The target is a winged helix-turn-helix domain-containing protein from Blautia, possibly shown here as a single domain. The binder is an antibody Fv, with heavy-chain residues prefixed H:, light-chain residues prefixed L:, and each chain numbered sequentially. Residues without a prefix belong to the target.

Target sequence: MDKTLLKEQEPMRIGELYIQSEQHKVLKRDQEVRLTNIEFRILYVLALHQGSILSKEQIYNFVWNGEYLRDDSNITSHIRRLRKKIEDDPSRPEYIQTVRGVGYRMNMVKKE

Starting binder: VH: QVQLQQSGAELVRPGTSVKISCKASGYNVTQRFIGWVKQRPGHGLEWIGDIHLKEGLTNYNEKFKGKATLTADTSSSTAYMQLSSLTSEDSAVYFCATGNPPHEYWGQGTTLTVSS VL: DIQMTQSSSSFSVSLGDRTTITCKASEDIIKFLAWFQQKPGNAPRLLISGASTLQTGVPSRFSGSGSGKDYTLSITSLQTEDVATYYCQQYLRPPYTFGGGTKLEIK

The site spans helices, loops and a strand. The heavy chain covers Ile53 and Val102 and reaches Glu57 and Gln58, while the light chain meets Leu5, Leu6, Glu8, Gln9, Leu48, His49 and Phe62. None of these binders has been made or assayed, so all structures and outcomes are computed. Each mutant is compared with the parent sequence, the best design up to that point.

## L:D28S

In CDR-L1, L:Asp28 lies against the similarly charged Glu8 and hydrogen-bonds to Gln9 through its backbone. Serine is predicted to stabilize the complex, and the edit is carried forward. L:Ser28 still touches Glu8 and hydrogen-bonds to Gln9, so the gain probably comes from removing charge repulsion while keeping a small polar group.

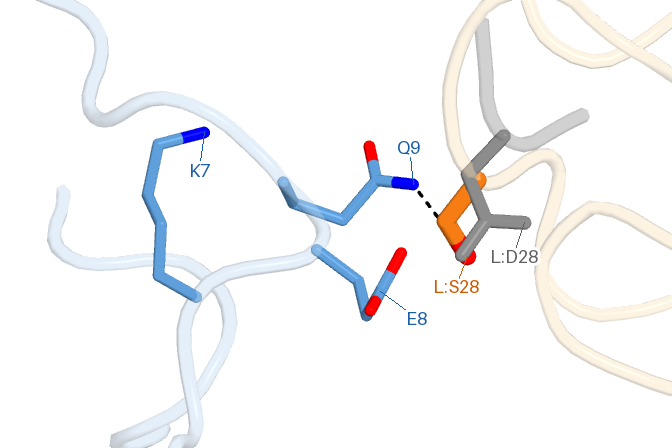
L:D28S near Lys7, Glu8 and Gln9, with the old side chain gray, the new one orange and target residues blue. The close-ups each come from a single predicted structure, whose polar contacts are dashed; the description keeps to bonds found in a majority of the models.

## H:N100G

H:Asn100, in CDR-H3, hydrogen-bonds to Glu57 and rests against Gln58. The glycine mutant is predicted to stabilize the complex and becomes the parent sequence. Its backbone now hydrogen-bonds to Gln58. Dropping the side chain may let the loop settle closer to this helix.

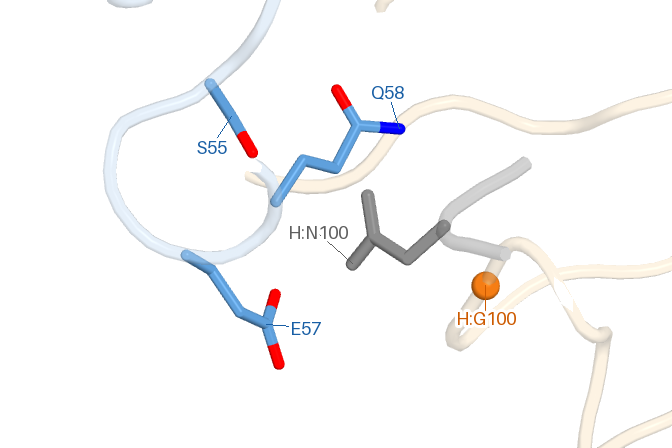
H:N100G with Ser55, Glu57 and Gln58.

## H:F33N

The ring of H:Phe33, in CDR-H1, contacts Ile53, Gln58 and Val102. Asparagine is predicted to destabilize the complex greatly. The model finds no reliable binding arrangement, plausibly because a short polar side chain cannot cover the hydrophobic Ile53 and Val102.

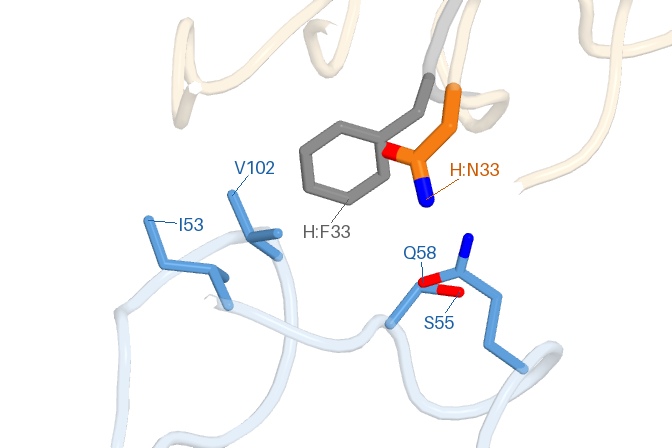
H:F33N laid onto the earlier design's pose, with Ile53, Ser55, Gln58 and Val102.

## L:L92F

L:Leu92, in CDR-L3, sits against Leu48. Strong destabilization is predicted for phenylalanine. The ring reaches Tyr44 and Phe62 as well as Leu48, but the parent's H:Arg32–Glu57 salt bridge and H:Gly100–Gln58 hydrogen bond disappear. The extra bulk may shift the whole Fv, buying local contact at the heavy chain's expense.

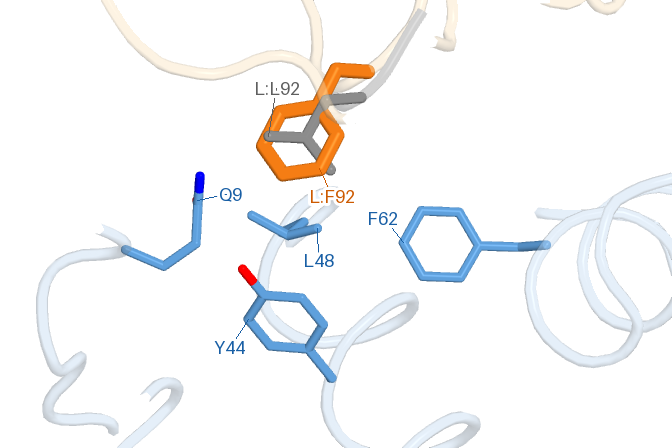
L:L92F among Gln9, Tyr44, Leu48 and Phe62.

## H:F33Y/H:N59G/L:Y96S

H:Phe33 covers Ile53, Gln58 and Val102. H:Asn59, in CDR-H2, touches Ser52 and hydrogen-bonds to the Ile53 backbone, while L:Tyr96, in CDR-L3, lies against His49 and hydrogen-bonds to it. Together the edits are predicted to destabilize the complex severely, leaving no trustworthy pose. Removing hydrogen-bonding side chains from both chains is a likely cause, though the edits cannot be judged separately.

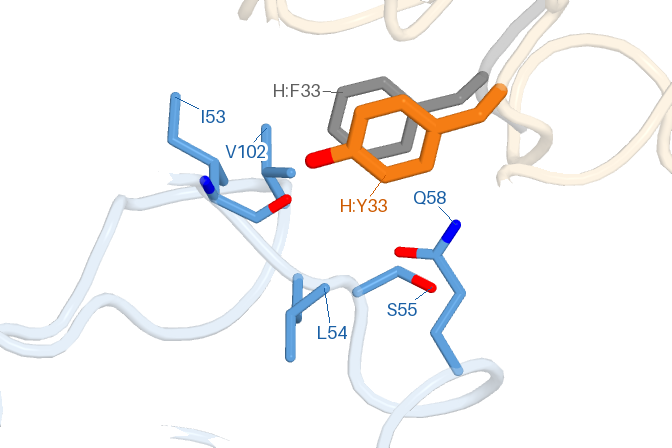
H:F33Y laid onto the earlier design's pose, with Ile53, Leu54, Ser55, Gln58 and Val102.

## H:R32Y/H:F33W/H:E55P

H:Arg32 forms the salt bridge with Glu57, next to H:Phe33 on its Ile53, Gln58 and Val102 patch. H:Glu55, in CDR-H2, touches Gly101 and Val102. This mutant is predicted to be far less stable in complex, and its placement is uncertain. The lost charge pair, an oversized ring or a proline-constrained loop could each contribute.

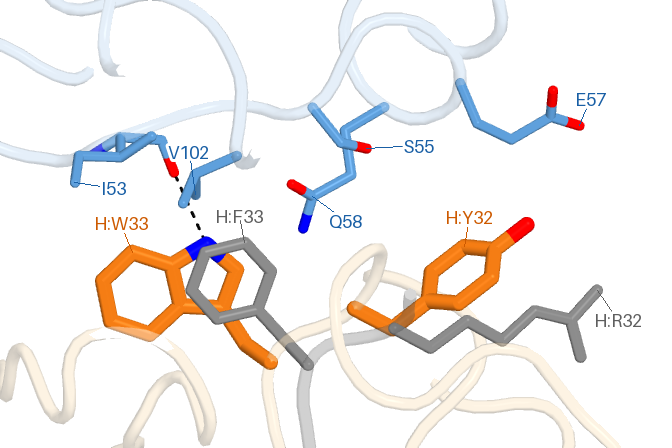
H:R32Y/H:F33W beside Ile53, Ser55, Glu57, Gln58 and Val102.

## H:L57F/L:I30G/L:P94S

H:Leu57, in CDR-H2, contacts Ile53. L:Ile30, in CDR-L1, meets Met1, Leu5 and Gln9, and L:Pro94, in CDR-L3, rests on His49. The prediction is a large destabilization. H:Phe57 extends to Val99 and Val102, but L:Gly30 holds no consistent contact and L:Ser94 only grazes His49. The L:Ser28–Gln9 hydrogen bond and L:Lys31–Leu5 contact also go. The light chain's combined losses may outweigh the added heavy-chain contact.

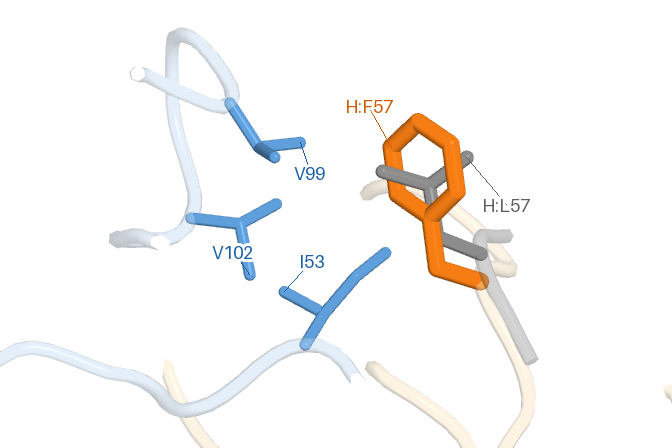
H:L57F with Ile53, Val99 and Val102.

## L:I30P

Here L:Ile30, against Met1, Leu5 and Gln9, changes alone. Proline is predicted to leave stability about unchanged, and the parent sequence stays. L:Pro30 just brushes Gln9 and Asn65, and the L:Ser28–Gln9 hydrogen bond is lost. The contacts do not explain why this costs so little.

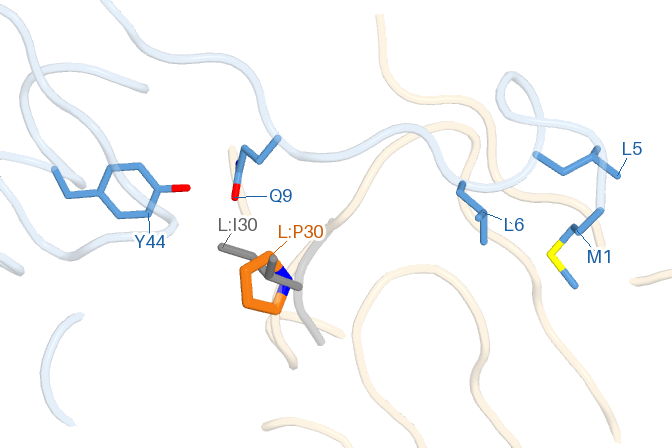
L:I30P near Met1, Leu5, Leu6, Gln9 and Tyr44.

## H:N59S

H:Asn59 touches Ser52 and hydrogen-bonds to the Ile53 backbone. Shortening it to serine is predicted to destabilize the complex sharply. No dependable pose emerges. Serine is polar too, but probably lacks the reach to bond with that backbone.

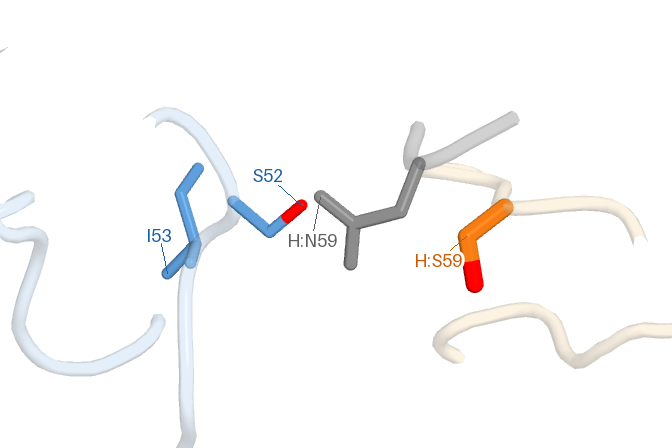
H:N59S next to Ser52 and Ile53.

## L:F32G

L:Phe32, in CDR-L1, lies against Met1 and Phe62. With glycine, the predicted destabilization is large, and the model cannot place the binder with confidence. Deleting the ring likely leaves a gap over these hydrophobic residues and loosens the loop.

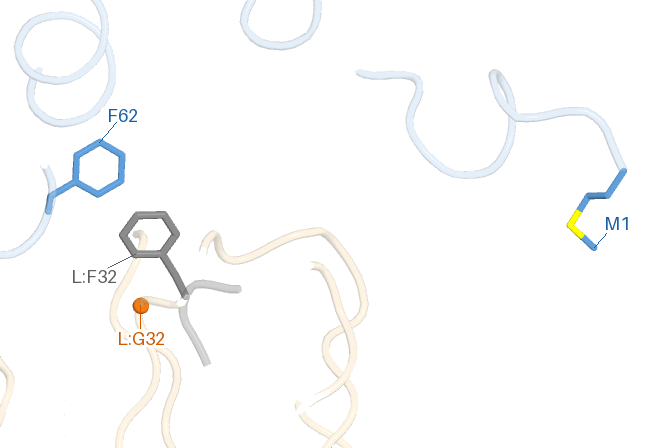
L:F32G with Met1 and Phe62.

## L:L92M

This edit again replaces L:Leu92, the partner of Leu48. Methionine is predicted to destabilize the complex, though less than phenylalanine. It still touches Leu48, so the contacts offer little explanation. Compact, branched leucine may simply fit better than either a flexible chain or a ring.

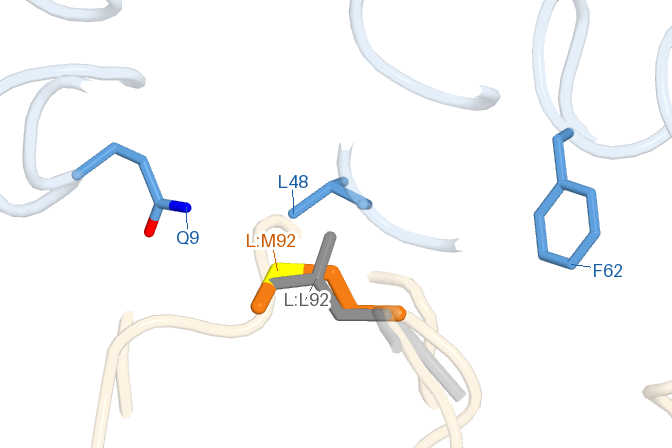
L:L92M near Gln9, Leu48 and Phe62.

## L:I29Q/L:F32Y/L:T53Y

L:Ile29 only skims Gln9, L:Phe32 contacts Met1 and Phe62, and L:Thr53, in CDR-L2, has no lasting target contact. The combination is predicted to stabilize the complex, and all three edits enter the parent sequence. L:Tyr32 keeps the ring's contacts, reaches Asn65 and hydrogen-bonds to the Phe62 backbone. L:Tyr53 lies along Gly66 and Glu67, L:Tyr96 gains contact with Phe62, and L:Gln29 remains marginal. Wider coverage of Phe62 and the following loop plausibly explains the gain, but no edit is isolated.

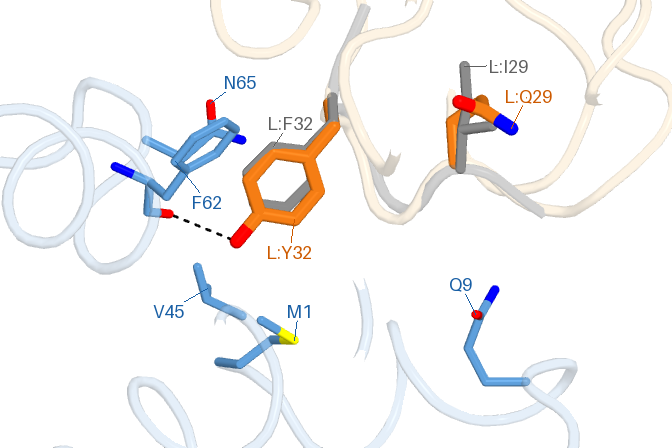
L:I29Q/L:F32Y with Met1, Gln9, Val45, Phe62 and Asn65.

## H:L57E/L:Y32R/L:Y53K

H:Leu57 touches Ile53, L:Tyr32 engages Met1, Phe62 and Asn65, and L:Tyr53 covers Gly66 and Glu67. These charged replacements are predicted to destabilize the complex heavily. No convincing pose remains. Burying charge against Ile53 or Phe62 is probably costly, even if lysine could in principle pair with Glu67.

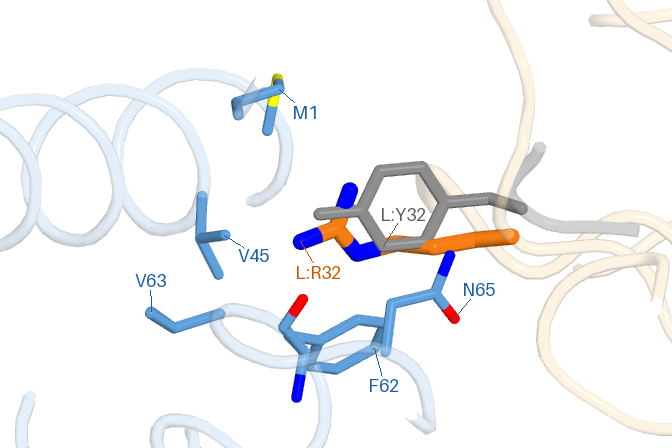
L:Y32R laid onto the earlier design's pose, with Met1, Val45, Phe62, Val63 and Asn65.

## H:G100N

H:Gly100 hydrogen-bonds to Gln58 through its backbone. Restoring asparagine is predicted to destabilize the complex. H:Asn100 touches Gln58 without that bond, and H:Glu55 loses contact with Gly101. This mirrors the earlier result and supports the idea that a side chain here hinders close approach.

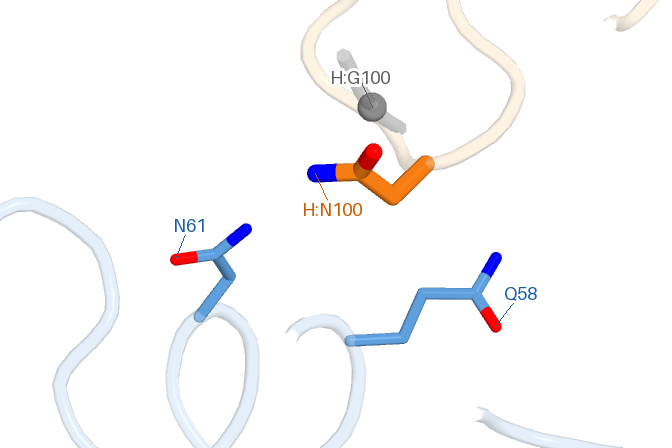
H:G100N beside Gln58 and Asn61.

## H:N59Q/L:Y53H/L:Y91F

H:Asn59 contacts Ser52 and bonds to the Ile53 backbone, and L:Tyr53 covers Gly66 and Glu67. L:Tyr91, in CDR-L3, touches Phe62 and Asn65, hydrogen-bonding to the latter. A large destabilization is predicted. H:Gln59 keeps the backbone bond but leaves Ser52, L:His53 touches only Gly66, and L:Phe91, lacking the hydroxyl, retains only Phe62. The H:Glu55–Gly101 and L:Tyr96–Phe62 contacts vanish, while H:Leu57 gains Val102 and L:Ser28 gains Glu8. Several small losses probably add up, in unknown shares.

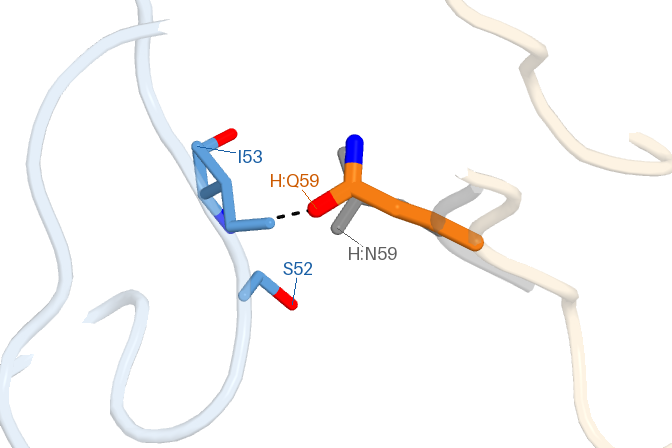
H:N59Q with Ser52 and Ile53.

## The best design and what the predictions favor

The best design carries H:N100G/L:D28S/L:I29Q/L:F32Y/L:T53Y. It is predicted to form a much more stable complex than the starting binder, with a confidently modelled interface.

Final binder: VH: QVQLQQSGAELVRPGTSVKISCKASGYNVTQRFIGWVKQRPGHGLEWIGDIHLKEGLTNYNEKFKGKATLTADTSSSTAYMQLSSLTSEDSAVYFCATGGPPHEYWGQGTTLTVSS VL: DIQMTQSSSSFSVSLGDRTTITCKASESQIKYLAWFQQKPGNAPRLLISGASYLQTGVPSRFSGSGSGKDYTLSITSLQTEDVATYYCQQYLRPPYTFGGGTKLEIK

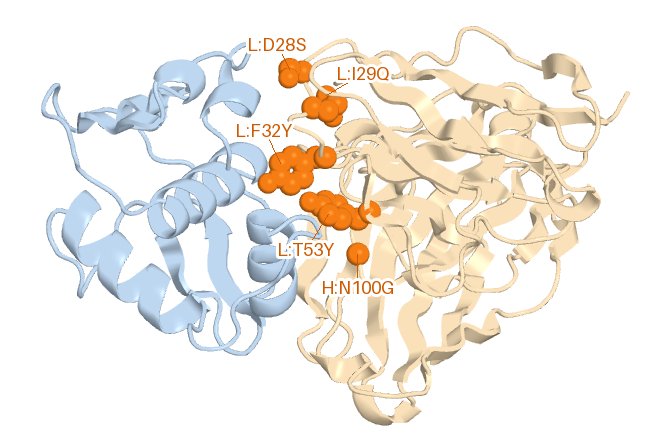
The whole final complex, with the target pale blue, the binder pale orange and side chains that differ from the start as orange spheres.

The predictions favor a binder that covers the target's hydrophobic patches with well-fitted side chains: H:Phe33 over Ile53 and Val102, an aromatic ring at L:32 over Met1 and Phe62, and L:Leu92 against Leu48. Around these, they favor H:Asn59 at the Ile53 backbone, glycine at H:100 beside Gln58, and neutral serine at L:28 near Glu8.

Support is less direct for the H:Arg32–Glu57 salt bridge and for tyrosines at L:32, L:53, L:91 and L:96, which line His49, Phe62 and the Asn65–Glu67 loop, because those choices are tested only in combinations. L:30 tolerates proline.

The predictions argue against stripping the rings from H:33 or L:32, shortening H:Asn59, enlarging L:Leu92, placing an acid beside Glu8 and, more tentatively, putting charges on the hydrophobic patches. Extra contact at one position is a poor trade when established interactions elsewhere are lost.